Q: What is the target, and where does the binder sit?

A: It is a bacterial YdhG-like domain-containing protein. The binder, a nanobody, sits against a mostly helical surface bordered by a loop and a short stretch of strand. All structures and binding outcomes here are computed, and none is measured.

Q: Here are the sequences, numbered straight along each chain rather than by an antibody scheme.

Target: MSESTSFDVLVDKYISQFPSDVQVKLQSLRQIISNSAPNAVEKISYKMPTYAEHGNLVHFAAYSKHIGFYPGASGIEAFKEELSRYKGAKGSVQFPLDQPLPEELIRRIVEFRVRANVEKSREKKRKK

Starting nanobody: QLQLVESGGGLVQPGGSLRLSCEASGFTFSSYFTGWYRQAPGKQRELVAYITESGSTAYADSVKGRFTISRDNAKNTVYLQMNSLRPEDTAIYYCAKYSRSESGRGITYWGKGTPVTVSS

The two are predicted to dock like this:
């Protein structure tokens, strides 16, 4: 087995543990995030699929009745009005499995997180 | 680099069947899965079935039991057998391959789509 494929296998293995319809939702979410953050690195952190570009952007995980989406506190705050219909916490939001994923909202949150990380990275380089 | 060409779409009556093909050509460093997406007019594109590099398959509830995804590695082709077609299956069907670039970045390759119309 090539070492270059082990990371992708781990996210596939994570997804494969769930029922077929949940797997389709998780792969859809994976594709939305990857397209919204085309330069992000996909990995497993905290036993969850994780995307990073100049630091962590988002995580996601499936639970029995929902998908947990973790764009961090700034992502939740920036979109709090649109996320108010969902259960959540300071750094997370729950998307029920019996409803379609809010794809456009997820795209906007991920793009926001990319911009925030890139700008923070540029500010650090300027201060050096 | 990687090109995907869909075929097999067309006009069919409710209850009928179609077999879509997605032929891949060109080069990519690695691939995670191949999926069939569909987009009906005025609706967002949705993943309906996929097959992984290891051969595992998964289906959306809306097509489970009616659609079957399969692969012929010798022909670099992924198929979608669509049975018991319904008017709500009317859409443009896209083949997509989630892959990794030379730099290791995730890339989705899309075909141009093949239209499917289900009407009496």
């Amino acid at each position: 087995m090539s070492e270059s494929t082990s990371f992708d296998v781990l996210v596939d293995k994570y997804i494969s543990q769930f029922p077929s319809d949940v797997q389709v939702k998780l792969q859809s979410l994976r594709q939305i995030i990857s397209n919204s953050a085309p330069n992000a690195v996909e990995k497993i952190s905290y036993k969850m699929p994780t995307y990073a570009e100049h630091g962590n952007l988002v995580h996601f995980a499936a639970y029995s009745k929902h998908i947990g989406f973790y764009p961090g506190a700034s992502g939740i705050e920036a979109f709090k009005e649109e996320l108010s219909r969902y259960k959540g916490a300071k750094g997370s939001v729950q998307f029920p499995l019996d409803q379609p994923l809010p794809e456009e909202l997820i795209r906007r949150i991920v793009e926001f997180r990319v911009r925030a990380n890139v700008e923070k990275s540029r500010e650090k380089k300027r201060k050096k | 680099q990687l090109q995907l060409v869909e075929s097999g779409g067309g006009l069919v009556q409710p209850g009928g069947s179609l077999r879509l093909s997605c032929e891949a050509s060109g080069f990519t460093f690695s691939s995670y899965f191949t999926g069939w997406y569909r987009q009906a007019p005025g609706k967002q594109r949705e993943l309906v079935a996929y097959i992984t590099e290891s051969g595992s398959t998964a289906y959306a509830d809306s097509v489970k039991g009616r659609f079957t995804i399969s692969r012929d590695n010798a022909k670099n082709t992924v198929y979608l057998q669509m049975n018991s077609l319904r008017p709500e299956d009317t859409a443009i069907y896209y083949c997509a391959k989630y892959s990794r670039s030379e730099s290791g970045r995730g890339i989705t390759y899309w075909g141009k789509g093949t239209p499917v119309t289900v009407s009496s």

Each mutant is compared with its parent, the best nanobody so far. What happens with R100M and R105N in CDR3?

A: R100 grazes target F7 and D8, while R105 lies against target P38 and N39, hydrogen bonding to both. The mutant is predicted to bind worse. It has no reliable pose, so lost loop contacts are only a possible cause.

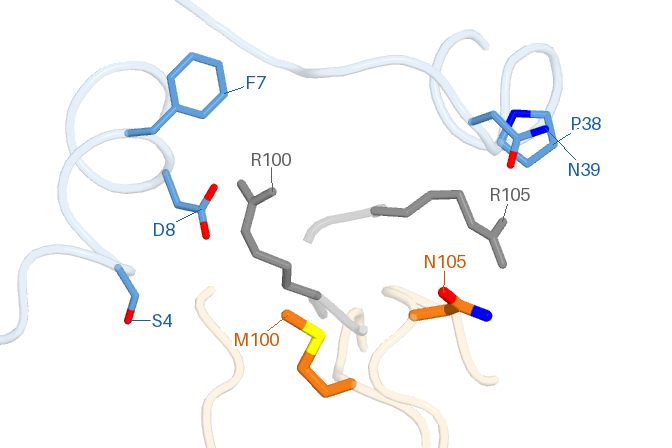
R105N and R100M on the parent's pose near target F7, D8, P38 and N39, with old side chains gray, new ones orange and target residues blue. Throughout, dashed lines are the polar contacts of just the one model drawn; the text follows the consensus of the predictions, so the two can differ.

Q: What about A58T with Y98D?

A: A58 in CDR2 touches target Q23. Y98 in CDR3 rests on target R30, Q31 and S34, hydrogen bonding to the serine. Predicted binding is far worse, with no dependable pose. Losing the ring, crowding position 58, or both could be responsible.

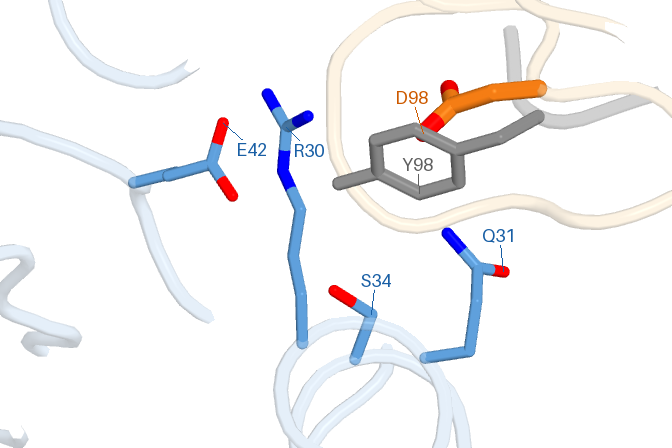
Y98D on the parent's pose, beside target R30, Q31, S34 and E42.

Q: And F33H with R100E?

A: F33 in CDR1 leans on target Q27 and Q31, and R100 brushes target F7 and D8. This mutant is predicted to bind far worse and cannot be placed with confidence. Glutamate near the target's acidic D8 may be repelled, though the histidine could also contribute.

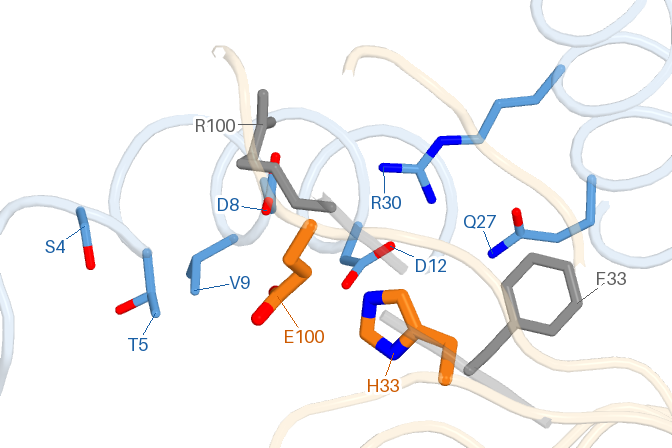
R100E and F33H on the parent's pose, near target D8, D12, Q27 and R30.

Q: How do S103E and G106L fare?

A: Both are in CDR3, where S103 has no stable contact and G106 only skims target P38. The mutant is predicted to bind better and becomes the parent. L106 settles against target S34, while Y98 leaves that serine and R105 loses its hydrogen bond to the target's P38 backbone. Leucine plausibly adds packing that glycine cannot, but its effect is not separated from that of E103, which still has no stable partner.

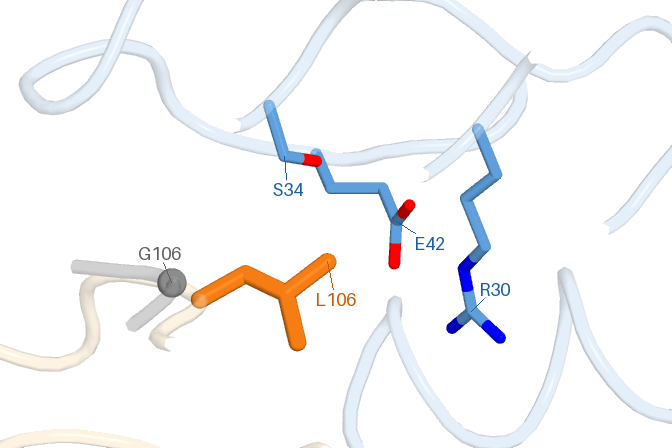
G106L beside target R30, S34 and E42.

Q: From that parent, what do F33M and Y59L do?

A: F33 touches target Q27, and Y59 in CDR2 hydrogen bonds through its backbone to target S20. Predicted binding is about the same, so the parent stays. Both contacts persist, probably because methionine can pack in place of the ring and a backbone bond needs no particular side chain.

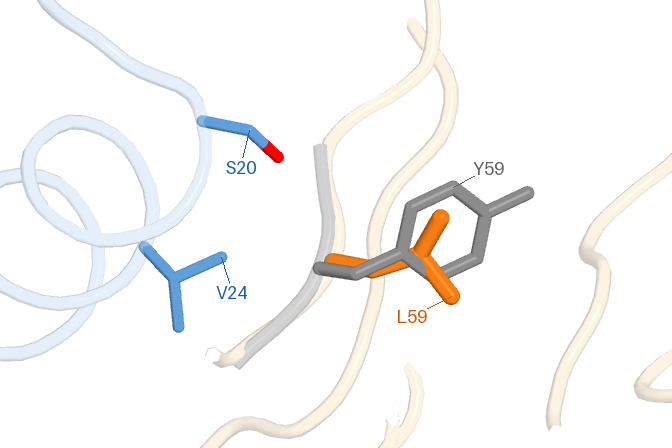
Y59L near target S20 and V24.

Q: What about A58G with L106I?

A: A58 nestles against target S20 and Q23, and L106 against target S34. The pair is predicted to bind far worse. G58 only grazes target S20 and V24, although I106 touches target S34 and E42, and binder Y32 gains contact with target D8. Losing alanine's methyl group may loosen CDR2, but isoleucine's branching could also carry a cost.

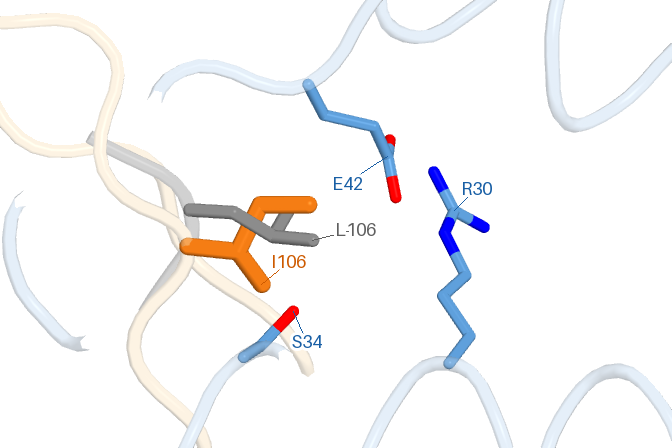
L106I beside target R30, S34 and E42.

Q: And F33R with T57G?

A: F33 rests on target Q27, while T57 in CDR2 hardly reaches target S20. The prediction is essentially unchanged, and neither mutation is kept. R33 forms a salt bridge with target D12 and a hydrogen bond to target Q27, but approaches the target's positive R30. G57 has no stable contact, and binder Y98 loses its packing on target Q31. Gains and losses may cancel.

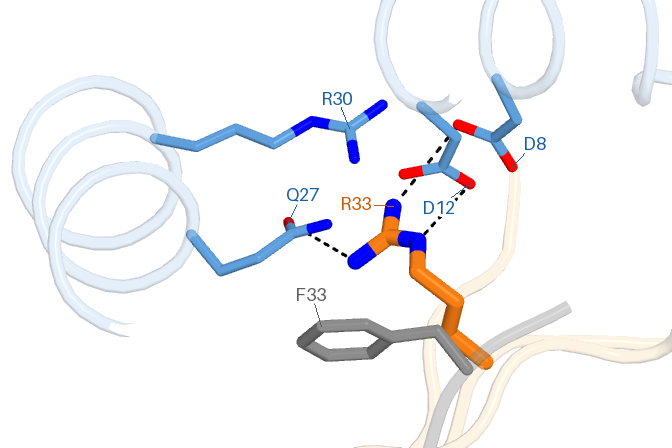
F33R among target D8, D12, Q27 and R30.

Q: What comes of A58Q and R105Q?

A: A58 touches target S20 and Q23, and R105 lies against target N39 with a hydrogen bond. Binding is predicted to be far worse, and no trustworthy pose emerges. Glutamine may be too bulky at 58, and at 105 it lacks arginine's reach and charge.

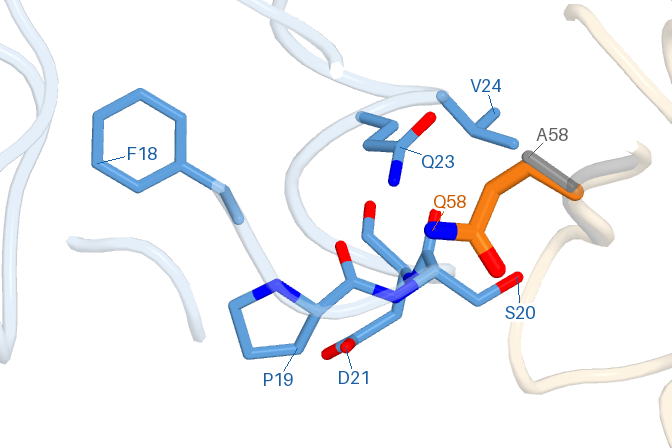
A58Q on the parent's pose, near target S20, D21, Q23 and V24.

Q: How about F33S with R105M?

A: These replace the ring on target Q27 and the arginine bonded to target N39. The mutant is predicted to bind far worse, with its placement uncertain. Serine offers little packing surface and methionine cannot donate arginine's hydrogen bonds, so either might be the cause.

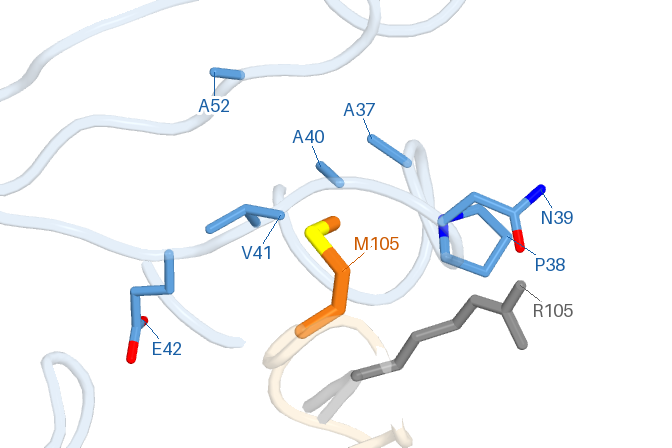
R105M on the parent's pose, near target P38, N39, A40 and E42.

Q: What do Y59H and L106P give?

A: Y59 bonds through its backbone to target S20, and L106 touches target S34. This one is predicted to bind worse. Both contacts survive, so they do not explain the result. Proline might restrict the shape of CDR3.

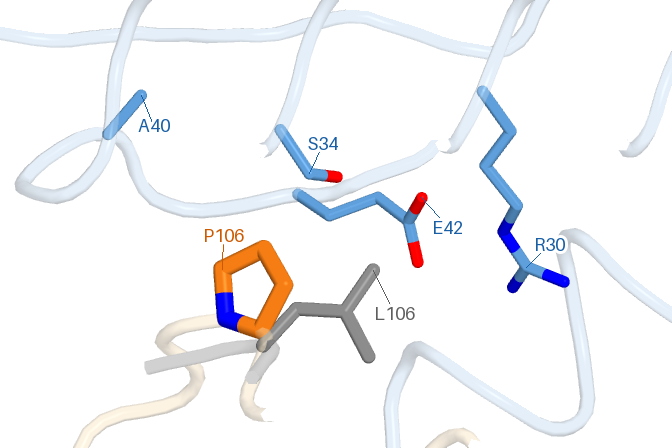
L106P beside target R30, S34, A40 and E42.

Q: And F29L with F33W, both in CDR1?

A: F29 has no lasting contact, while F33 meets target Q27. The mutant is predicted to bind about as well as the parent, which stays. L29 makes no lasting contact either, and W33 still rests on target Q27, suggesting room for a larger ring.

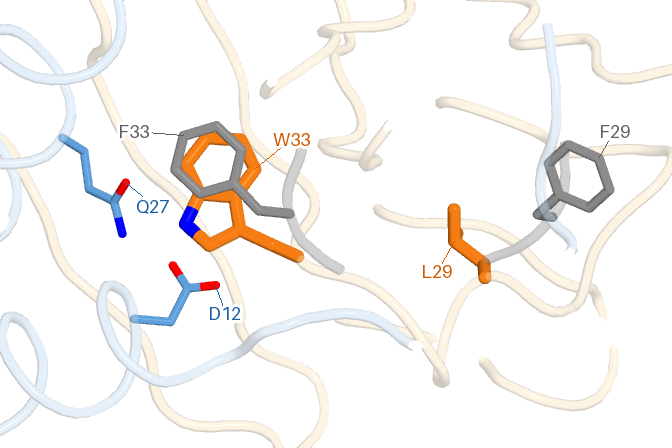
F33W and F29L, shown with target D12 and Q27.

Q: What happens with Y32F and T108A?

A: Y32 in CDR1 skims target D12, and T108 in CDR3 lightly meets target Q31 and N35. Predicted binding is far worse, without a reliable pose. Such faint contacts do not explain so large a drop, though each mutation removes a hydroxyl that might matter on this polar surface.

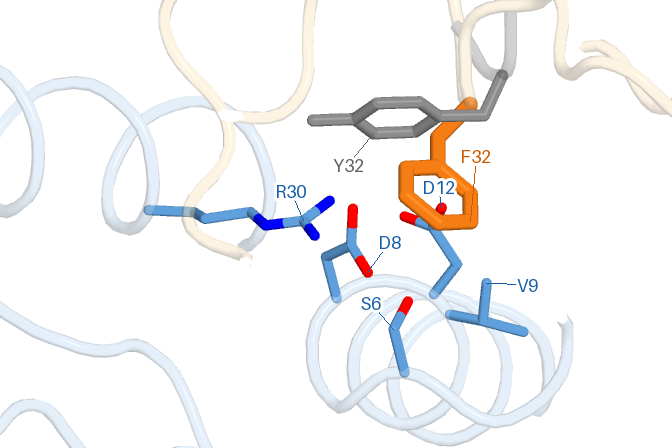
Y32F on the parent's pose, near target D8, V9, D12 and R30.

Q: What about R100L with R105L?

A: In this parent, R100 forms a salt bridge with target D8, and R105 hydrogen bonds to target N39. The mutant is predicted to bind far worse and has no settled pose. Leucine's hydrocarbon side chain can make neither interaction, which is a likely reason.

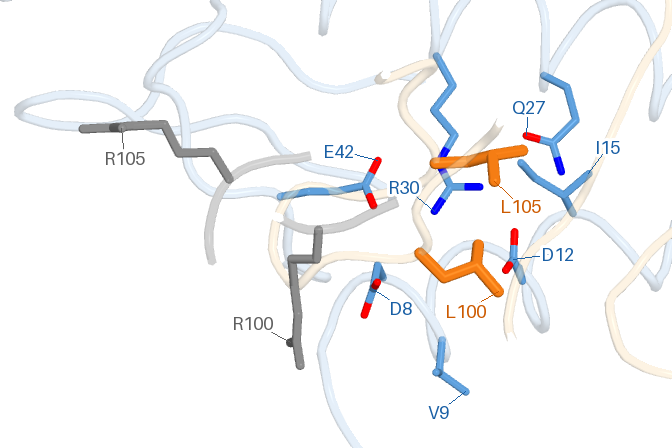
R100L and R105L on the parent's pose, with target D8, D12, R30 and E42.

Q: And Y98A with R100S?

A: Y98 leans on target Q31, and R100 pairs with target D8. The prediction is for far worse binding, with no dependable placement. Shortening both side chains probably gives up packing and charge attraction together.

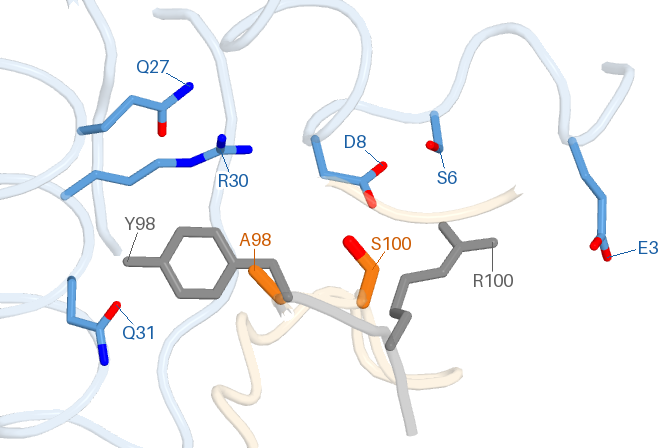
R100S and Y98A on the parent's pose, near target D8, Q27, R30 and Q31.

Q: How do E53R and E102R fare?

A: Neither E53 in CDR2 nor E102 in CDR3 has a stable target contact. The mutant is predicted to bind better and becomes the parent. Neither arginine gains a stable contact, and R100 loses its salt bridge to target D8, so contacts do not explain the gain. Added positive charge may suit the target's acidic residues at longer range.

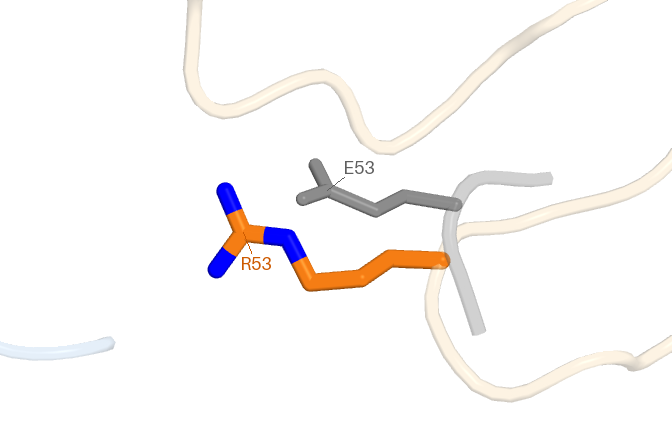
E53R, with no target residue near enough to draw.

Q: What about F33W with Y98R?

A: F33 touches target Q27. Y98 now hydrogen bonds to that residue's backbone and rests on target R30. This mutant is predicted to bind far better, and both mutations carry forward.

W33 stays on target Q27. R98 keeps the backbone bond and adds hydrogen bonds to target Q27 and Q31, despite the like charge of target R30 nearby. Binder T52 and R53 gain contact with target D12 and V9, respectively. Binder L106 trades packing on target S34 for a backbone hydrogen bond, and framework Q44 leaves target E103.

Arginine's long reach and multiple hydrogen bond donors seem to suit the glutamines. Since F33W changed little alongside F29L, R98 is the likelier contributor, but the two may cooperate.

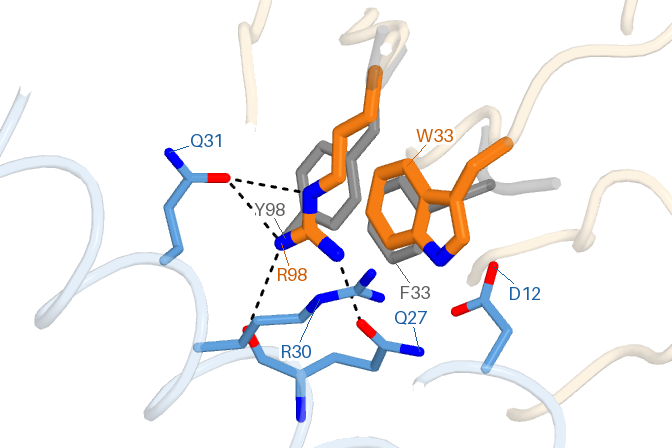
Y98R and F33W beside target D12, Q27, R30 and Q31.

Q: What do R53S and R98Y do to that parent?

A: R53 forms a salt bridge with target D8 and touches target V9, while R98 bonds to target Q27 and Q31. The mutant is predicted to bind worse. S53 has no stable contact, and binder T52 leaves target D12. Y98 lies on target R30 and Q31, bonding to the latter, and L106 packs against target S34 again. The recovered packing apparently does not repay the lost polar interactions.

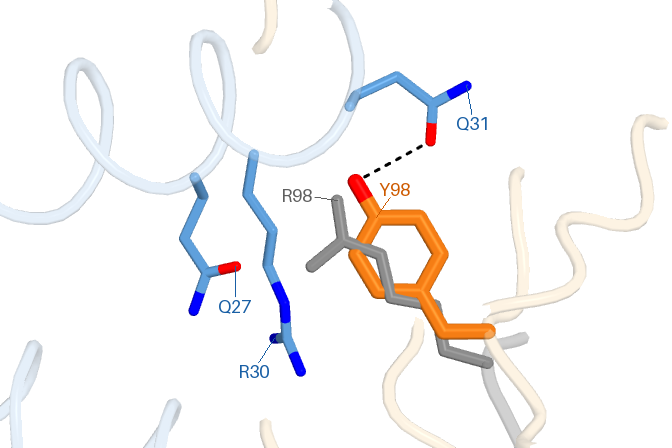
R98Y beside target Q27, R30 and Q31.

Q: And A58T with R98Y?

A: A58 touches target Q23, and R98 holds target Q27 and Q31. Predicted binding is far worse, and the pose shifts. T58 only grazes target E103, and Y98 skims target Q31 and N35. Binder Y50, T52 and R53 lose their packing on target Q23, D12 and V9, respectively. Branched threonine may displace CDR2, compounding the loss of arginine's bonds.

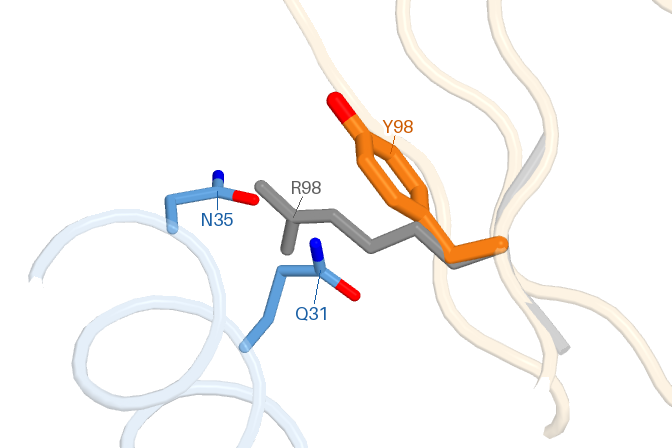
R98Y near target Q31 and N35, with the parent laid onto the mutant's pose.

Q: Which design is best overall?

A: It carries F33W, E53R, Y98R, E102R, S103E and G106L. It is predicted to bind far better than the starting nanobody, with a confidently modelled interface.

Final nanobody: QLQLVESGGGLVQPGGSLRLSCEASGFTFSSYWTGWYRQAPGKQRELVAYITRSGSTAYADSVKGRFTISRDNAKNTVYLQMNSLRPEDTAIYYCAKRSRSREGRLITYWGKGTPVTVSS

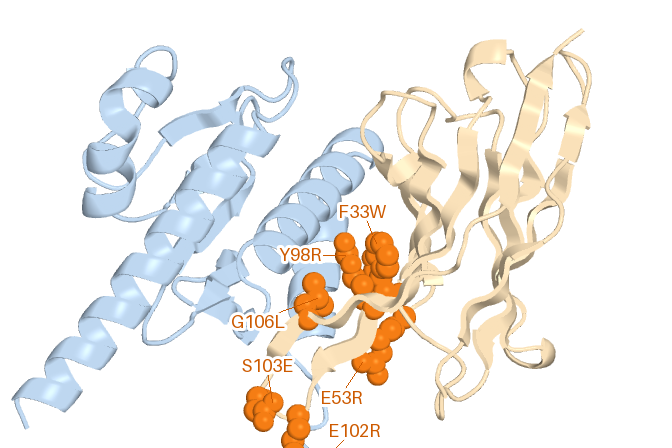
The final complex, with the target pale blue, the binder pale orange and side chains that differ from the start as orange spheres.

Q: So what does this target want from a binder?

A: The predictions favor packing and hydrogen bonds along the target helix bearing Q23, V24, Q27 and Q31. On the binder, framework L47 and aromatic Y50 cover one end, while W33, R98 and T108 engage target Q27 and Q31. Position 98 does best with arginine, alongside W33. Position 33 otherwise tolerates phenylalanine, methionine or arginine, and position 59 contributes through its backbone.

Around that core, they favor arginine at binder positions 53 and 100 near target D8, arginine at 105 against target N39, and leucine at 106 beside target R30, S34 and E42. Binder position 58 appears to need alanine's small size.

Every mutant replacing A58, R100, R105 or L106 is predicted to bind worse, as are those with histidine or serine at 33 and the one lacking both the Y32 and T108 hydroxyls. These are the changes to avoid, though the mutations all come in pairs, so each single-position preference remains an inference.